Interviewer: The target is a DUF4364 family protein from Eubacteriales, with this sequence: MNEAFTIYKLIILYTLNEIESPLTFGLISDYLTGHEYTNYFNVQNAFAELLDADLIRCSNTYNTAYYEITPAGRETLELFGNTLSREIRQEIDDYLQENNHEIVQRVTLISDYSKNINGEYTATCSLMEKNVPIFELKLSVPDEEDALRICNNWQASSDDLYAAAVKNLLRPTEETE

The starting design is a 79-residue minibinder: NEVDEEEEEEEEELLEEMFEELLELISKALERRGIDMSEDEIRRAVTLHFKFYAVDPGDDVQVNHEILLSNIVEVAEQR

Predicted structure:
Amino acid sequence: MNEAFTIYKLIILYTLNEIESPLTFGLISDYLTGHEYTNYFNVQNAFAELLDADLIRCSNTYNTAYYEITPAGRETLELFGNTLSREIRQEIDDYLQENNHEIVQRVTLISDYSKNINGEYTATCSLMEKNVPIFELKLSVPDEEDALRICNNWQASSDDLYAAAVKNLLRPTEETE
Amino acid sequence: NEVDEEEEEEEEELLEEMFEELLELISKALERRGIDMSEDEIRRAVTLHFKFYAVDPGDDVQVNHEILLSNIVEVAEQR
């Protein structure tokens, strides 16, 4: 049994369980490689094994894969998570707390684009709450550069756009019943 | 195809044998230790062990028994 590889899998499960939102591979991989636990190849293999076992699941947008823990993964963490030392769990908790603002933005403000059937590009910008889109914009634009620009501007513009949508669409109608 | 389907059936049978052997070994070991765990709880723990550790097919039932039992005992002693 490869004890180090088992620890990498538990760190992945623990991190996904603590955040309670889908995360990109890169966020978790940056933690594991940045703290010199392992290399990128081993992180990829650990993700692949967890996926195959249905302990985590993947959802995909056109350009981005997101991962979240499954119910079976949470049960596995409960049963085998004591293998993670208190020191490692504290290090993960500290990392998540220190990066809380950035992590929250990454799981809350999602954008991506894809080529549509008209040969144009659809940019999709989402404001997420507990893994559910509460506000979503789709814009069809002729060029990939424009789709990228929309995605890059989403984080800075999301509050204003959401507020405008609520103001204009939740206002009372003039019709009476 | 038939070859791929036959290989999948043989693998499933091997995994079922490993599962049932592990289940029996764990059940007996817990009984000897006086650890109160229902058949459903033991079956679930064996299932999760298989999902988590048995992604490395080189392991055998005896090794899996030692690993799973150690984890169950540790969890039980914390409760």

Where do they meet?

Designer: Binder helices 2 and 3 cover a largely helical site, including the target's hydrophobic Met1, Leu10, Leu55 and Phe80 and its charged Lys9, Glu75 and Glu78. All structures and effects on binding here are computed predictions, not measurements.

Interviewer: Each round mutates the running best, initially the starting design. What does Ser27Ala do?

Designer: Binder Ser27, in helix 1, has no consistent target contact. Predicted binding is weaker. Alanine makes none either, so the contacts don't explain the loss.

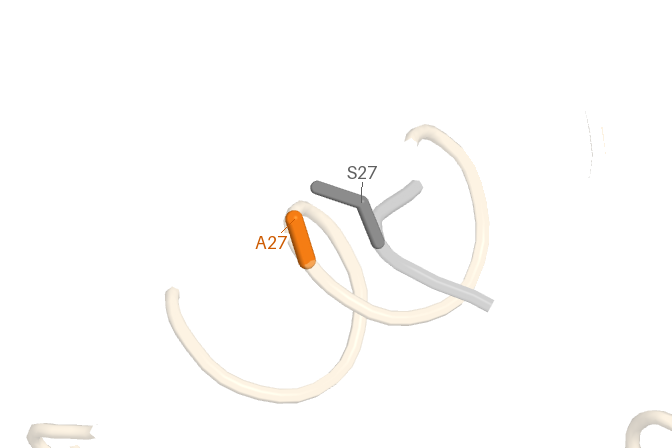
Ser27Ala, with no target residue near enough to draw; close-ups show old side chains in gray, new ones in orange and target residues in blue. These views use one predicted model apiece and draw its polar contacts as dashes; the description keeps to bonds found in a majority of the models.

Interviewer: And Tyr53Ser?

Designer: Binder Tyr53, in helix 2, rests against the target's Met1, Thr6 and Phe80. Predicted affinity is much lower, and the binder can no longer be placed reliably. Serine is probably too small and polar to replace the ring.

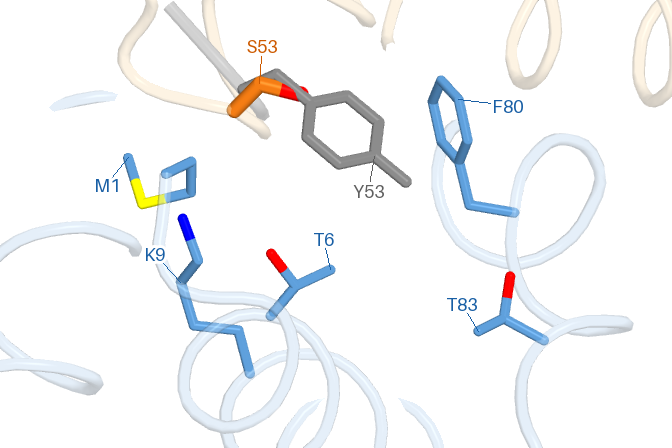
Tyr53Ser, with target Met1, Thr6, Lys9, Phe80 and Thr83.

Interviewer: What about Lys51Asp/Tyr53His?

Designer: Binder Lys51, also in helix 2, hydrogen-bonds to the backbone of target Ala53 and touches Leu55, while Tyr53 covers the Met1, Thr6 and Phe80 patch. The predicted effect is strongly negative, leaving no dependable complex. Aspartate cannot donate that hydrogen bond, and histidine is smaller than tyrosine; either change could be responsible.

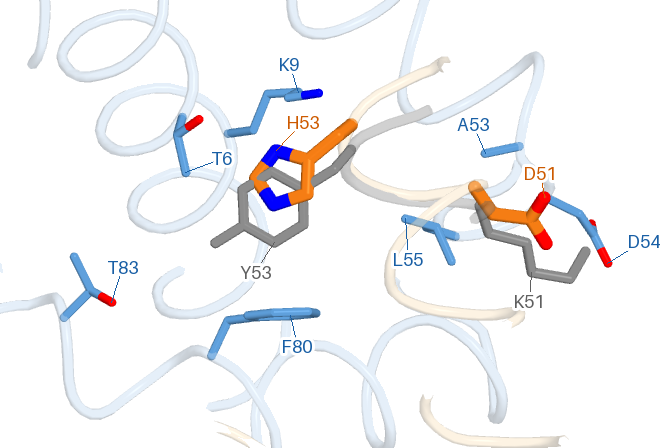
Lys51Asp/Tyr53His, with target residues including Thr6, Ala53, Asp54, Leu55 and Phe80.

Interviewer: How does Arg44His fare?

Designer: Binder Arg44, in helix 2, forms a salt bridge with target Glu75. Predicted binding is far weaker, and the docking becomes uncertain. Histidine, shorter and mostly uncharged, presumably cannot maintain that pairing.

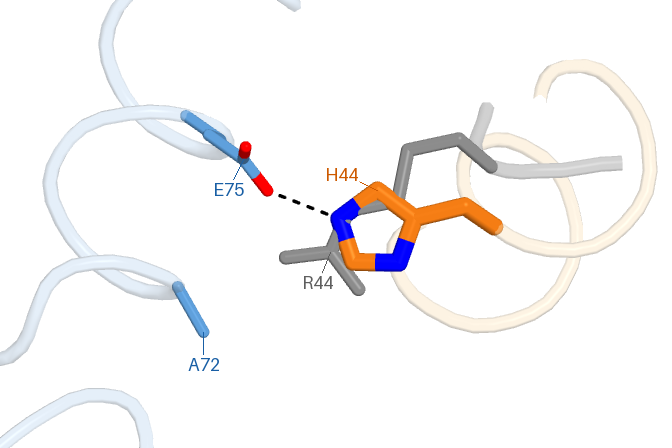
Arg44His beside target Ala72 and Glu75.

Interviewer: What happens with Tyr53Met?

Designer: This replaces the binder ring lying against target Met1, Thr6 and Phe80. Predicted affinity is much lower. No trustworthy arrangement emerges, which suggests that a flexible hydrophobic chain is no substitute for the flat ring.

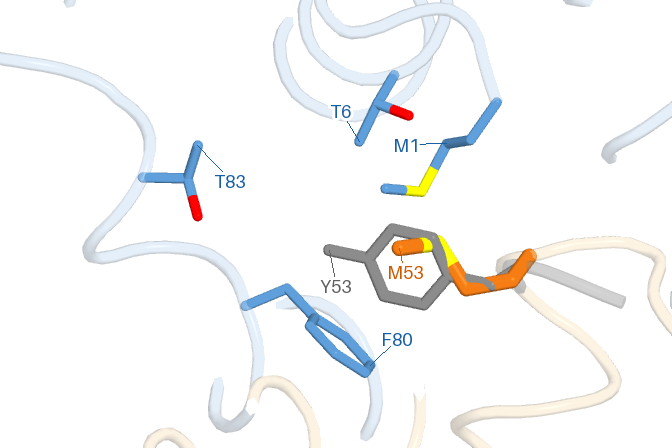
Tyr53Met, with target Met1, Thr6, Phe80 and Thr83.

Interviewer: And Leu48Tyr/Tyr53Trp?

Designer: Binder Leu48, in helix 2, sits against target Ala72 and Glu75, and Tyr53 against Met1, Thr6 and Phe80. Together the mutations have a large negative predicted effect, and the binder's position is unresolved. Both add bulk, so crowding is plausible, but I can't assign it to either.

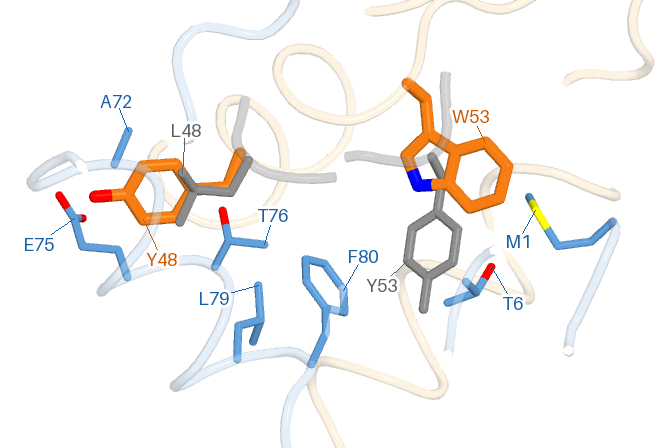
Leu48Tyr/Tyr53Trp overlaid on the earlier pose, with target residues including Met1, Thr6, Ala72, Glu75 and Phe80.

Interviewer: What does Tyr53Lys give?

Designer: The tyrosine on target Met1, Thr6 and Phe80 becomes a charged chain. Predicted binding is far weaker, without a reliable placement. Losing the ring probably hurts, and burying a charge there may add to the cost.

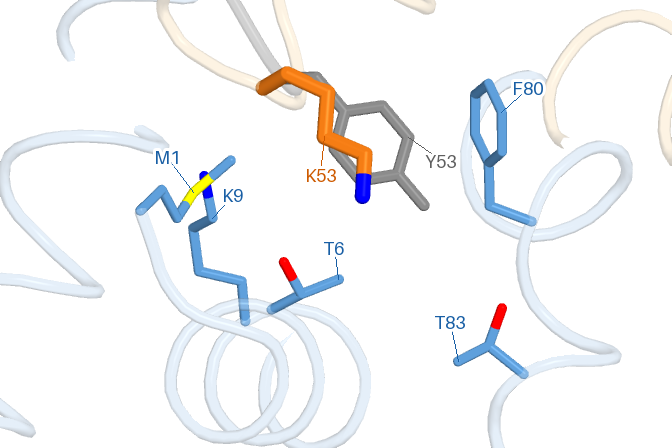
Tyr53Lys, with target Met1, Thr6, Lys9, Phe80 and Thr83.

Interviewer: How about Val75Pro?

Designer: Binder Val75, in helix 3, just grazes target Glu78 and Leu79. Predicted affinity is lower. Proline brushes Leu79 and Asn82; elsewhere, binder Val55 gains target Met1 and binder Leu48 loses target Ala72. Proline lacks the backbone hydrogen a helix uses, so it may distort helix 3.

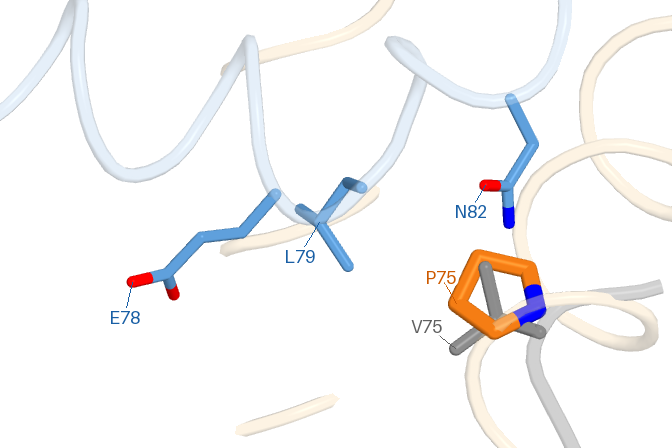
Val75Pro near target Glu78, Leu79 and Asn82.

Interviewer: And Leu48Met?

Designer: That exchanges the leucine touching target Ala72 and Glu75 for a similarly sized hydrophobic residue. The predicted effect is strongly negative. There is no dependable structure to inspect, but leucine's branched shape may matter.

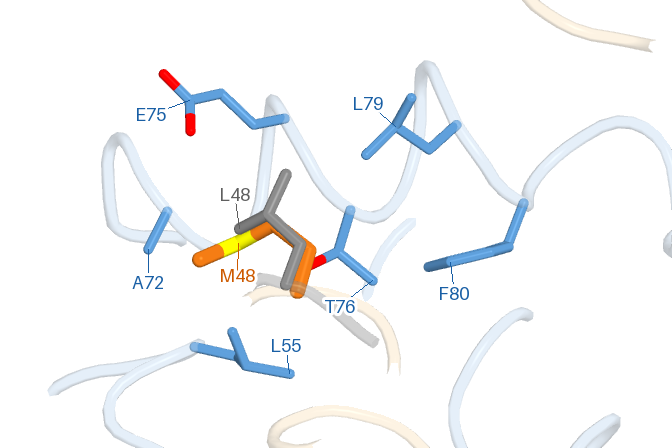
Leu48Met, with target Leu55, Ala72, Glu75, Thr76, Leu79 and Phe80.

Interviewer: What comes of Leu48Phe/Leu68Pro?

Designer: Binder Leu48 meets target Ala72 and Glu75, while Leu68, in helix 3, leans on target Phe80. Predicted binding is much weaker, and the complex is poorly defined. Phenylalanine might fit badly, proline might break the helix, or both.

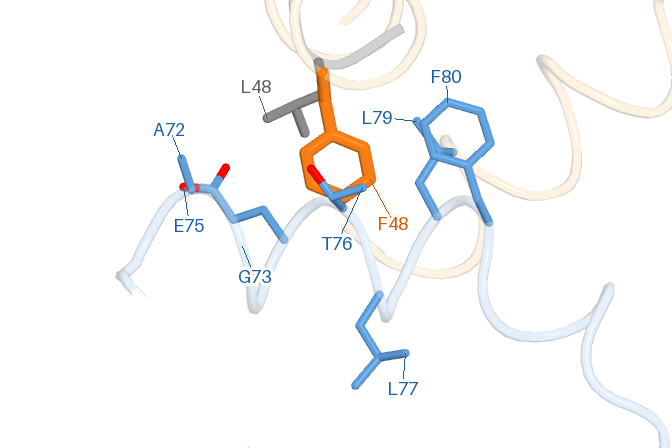
Leu48Phe overlaid on the earlier pose, with target residues including Ala72, Glu75, Thr76 and Leu79.

Interviewer: What about Leu68Ala?

Designer: It trims the binder leucine that contacts target Phe80. Predicted affinity is higher, so this replaces the starting design as the running best. Ala68 has no persistent contact. Binder Val75 now reaches Phe80, while binder Phe52 and Tyr53 lose it and Leu48 loses target Ala72. Helix 3 may settle differently, though the contacts don't clearly explain the gain.

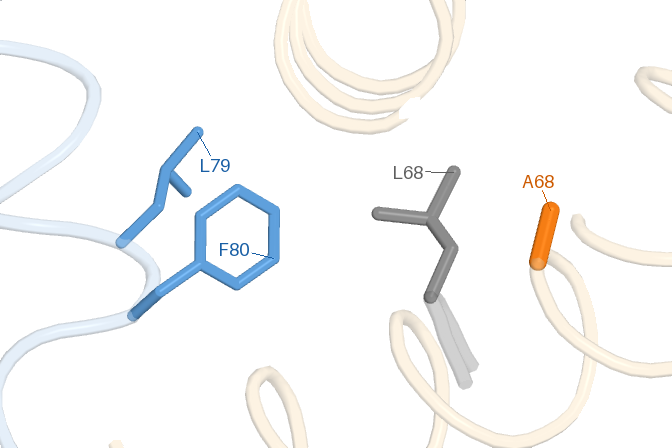
Leu68Ala beside target Leu79 and Phe80.

Interviewer: With Ala68 carried forward, what does Tyr53Phe do?

Designer: Binder Tyr53 now touches target Met1 and Thr6. Predicted binding is essentially unchanged, and tyrosine stays. Phenylalanine keeps both contacts and adds Phe80. The six-membered ring seems to matter more than the hydroxyl, although the earlier replacements come in a different background.

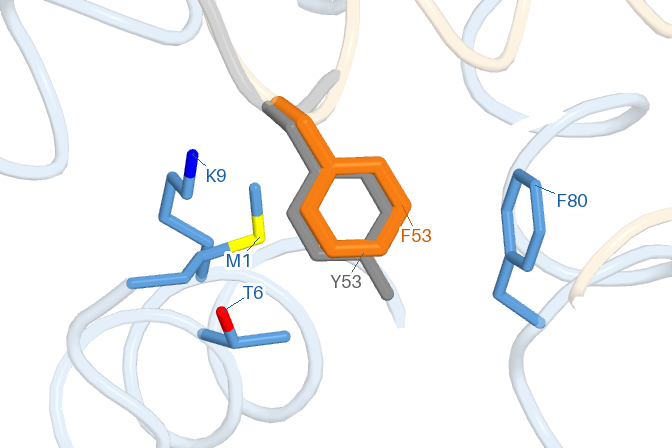
Tyr53Phe, with target Met1, Thr6, Lys9 and Phe80.

Interviewer: And Glu74Ile?

Designer: Binder Glu74, in helix 3, touches target Asn82 in the starting design but has no stable contact in the running best. Predicted affinity is far lower, with the docking uncertain. Contacts don't account for this; perhaps the position needs a charged or polar side chain facing water.

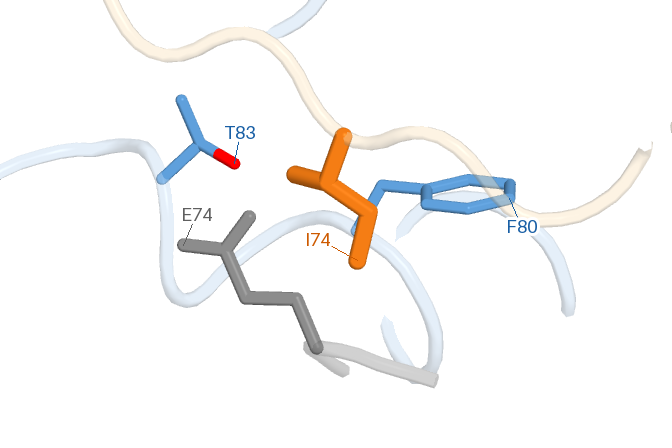
Glu74Ile overlaid on the earlier pose, with target Phe80 and Thr83.

Interviewer: How does Phe52Leu turn out?

Designer: Binder Phe52, in helix 2, nestles among target Thr6, Lys9, Leu10, Leu13, Leu50, Leu55 and Thr76, its backbone hydrogen-bonded to Lys9. The predicted effect is positive, and Leu52 joins the running best. Leucine keeps the hydrogen bond and the contacts with Thr6, Lys9, Leu10 and Thr76, drops the others and adds Phe80. Binder Lys51 gains target Leu55 and binder Ile72 gains Phe80, while Leu48 loses target Leu79. A smaller side chain may let its neighbours seat better.

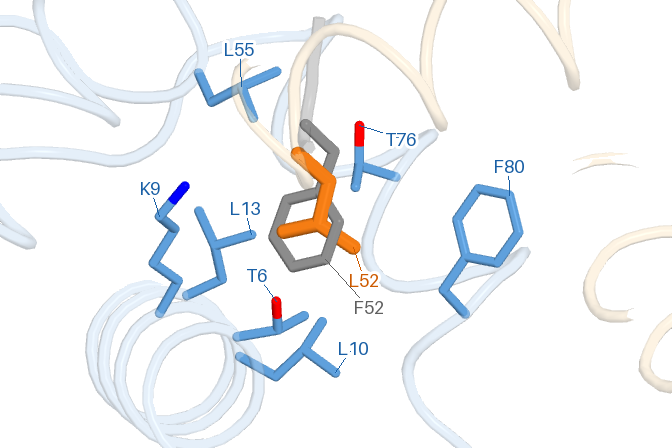
Phe52Leu among target Thr6, Lys9, Leu10, Leu13, Leu55, Thr76 and Phe80.

Interviewer: What about His49Asn on that design?

Designer: Binder His49, in helix 2, lies against target Phe80. Predicted binding is weaker, so histidine stays. Asparagine still touches Phe80, but binder Ile72 loses it, and binder Val75 picks up target Leu79. Histidine's ring probably suits the aromatic Phe80 better than a small amide does.

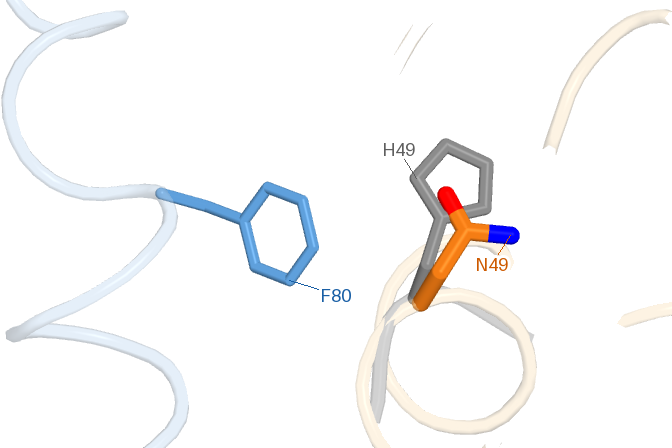
His49Asn beside target Phe80.

Interviewer: What does Glu74Ile do with Leu52 present?

Designer: Binder Glu74 still has no consistent target partner. Predicted affinity is again much lower, and no reliable complex results. The repeat suggests the loss doesn't depend on which of the two residues occupies position 52, but its cause remains unclear.

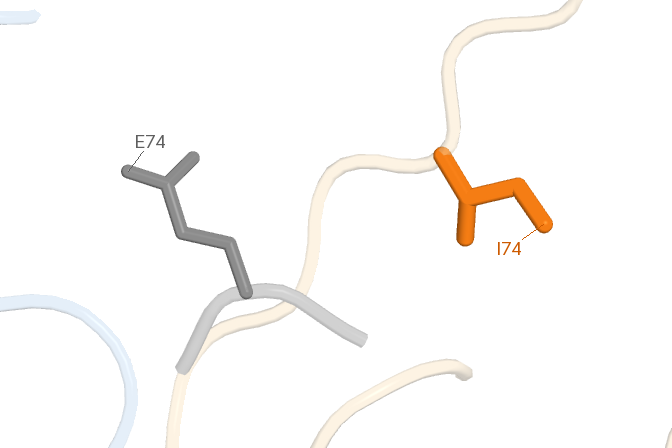
Glu74Ile overlaid on the earlier pose, with no target residue near enough to draw.

Interviewer: And Ala54Gly?

Designer: Binder Ala54, in the loop after helix 2, skims target Lys9 and Glu49. The predicted effect is neutral, and alanine is retained. Glycine makes the same glancing contacts, so the methyl group apparently contributes little.

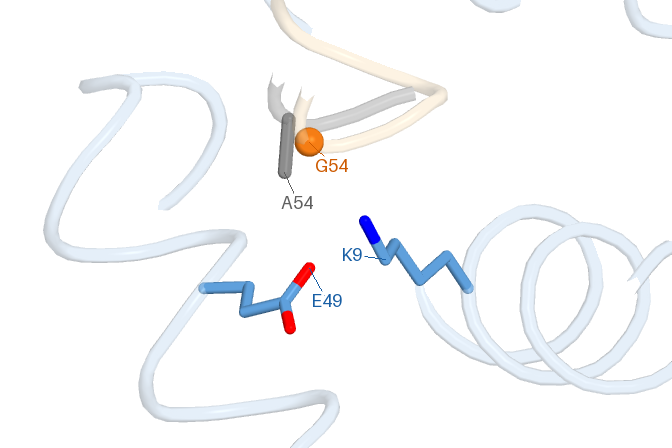
Ala54Gly near target Lys9 and Glu49.

Interviewer: What happens with Asn64His/Ala68Leu?

Designer: In binder helix 3, Asn64 only brushes target Met1, and Ala68, which reverts to leucine, has no lasting contact. Predicted binding is stronger, making this the running best. His64 rests on Met1 and Leu68 on Phe80. Binder Tyr53 and Asn71 regain Phe80 as Ile72 and Val75 release it, and Glu74 regains target Asn82. Fuller coverage of Met1 and rearranged packing around Phe80 may both help, but neither mutation can be credited alone.

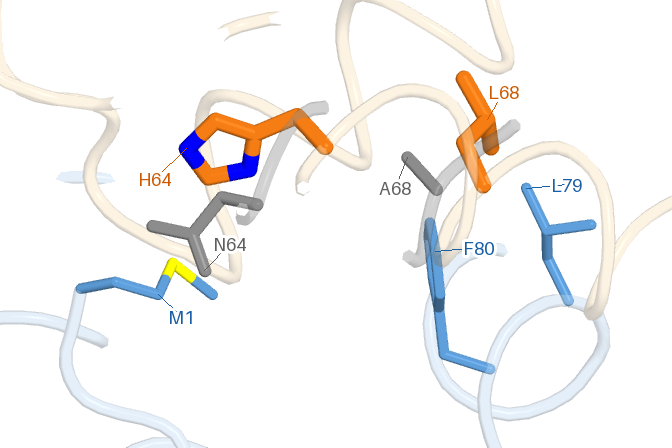
Asn64His/Ala68Leu, with the old binder overlaid on the new pose beside target Met1, Leu79 and Phe80.

Interviewer: Which design is best overall?

Designer: That one, with this sequence: NEVDEEEEEEEEELLEEMFEELLELISKALERRGIDMSEDEIRRAVTLHFKLYAVDPGDDVQVHHEILLSNIVEVAEQR

Because position 68 returns to leucine, it differs from the start only by Phe52Leu/Asn64His. Its predicted affinity is much higher than the starting design's, and its interface is confidently modelled.

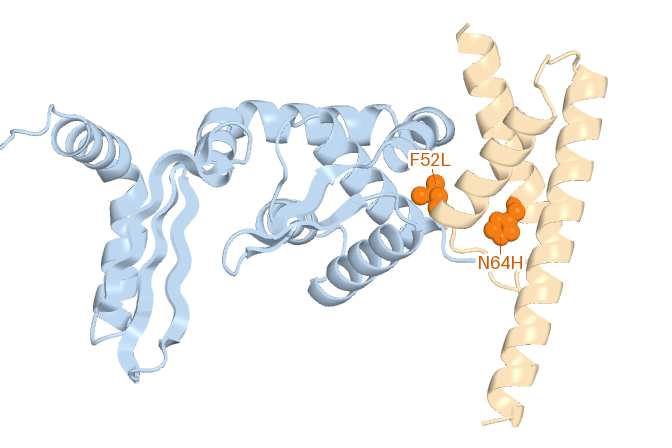
The final complex, with the target pale blue, the binder pale orange and side chains that differ from the start as orange spheres.

Interviewer: So what does this target want from a binder?

Designer: The predictions favor closely fitted hydrophobic side chains on helix 2. Leucine is preferred to phenylalanine at binder position 52, against target Thr6, Leu10, Thr76 and Phe80, with a backbone hydrogen bond to Lys9. Position 53 suits tyrosine or phenylalanine across target Met1, Thr6 and Phe80, position 48 suits leucine, and position 49 favors histidine over asparagine. Alongside them, binder Arg44 pairs with target Glu75, and Lys51 bonds to the backbone of target Ala53, though its contribution is never isolated.

On helix 3, they favor binder His64 together with Leu68. His64 and Ile67 cover target Met1, Leu68 and Asn71 meet target Phe80, and Asn71 also hydrogen-bonds to target Thr83. Binder Glu74 is worth keeping despite its modest contact.

They disfavor small, charged or flexible replacements at 53, methionine at 48, histidine at 44, isoleucine at 74 and proline at 75. Aromatics at 48 and proline at 68 are suspect, but appear only in pairs. Even Ser27Ala, away from the interface, lowers predicted affinity, so a residue without target contacts is not automatically free to change.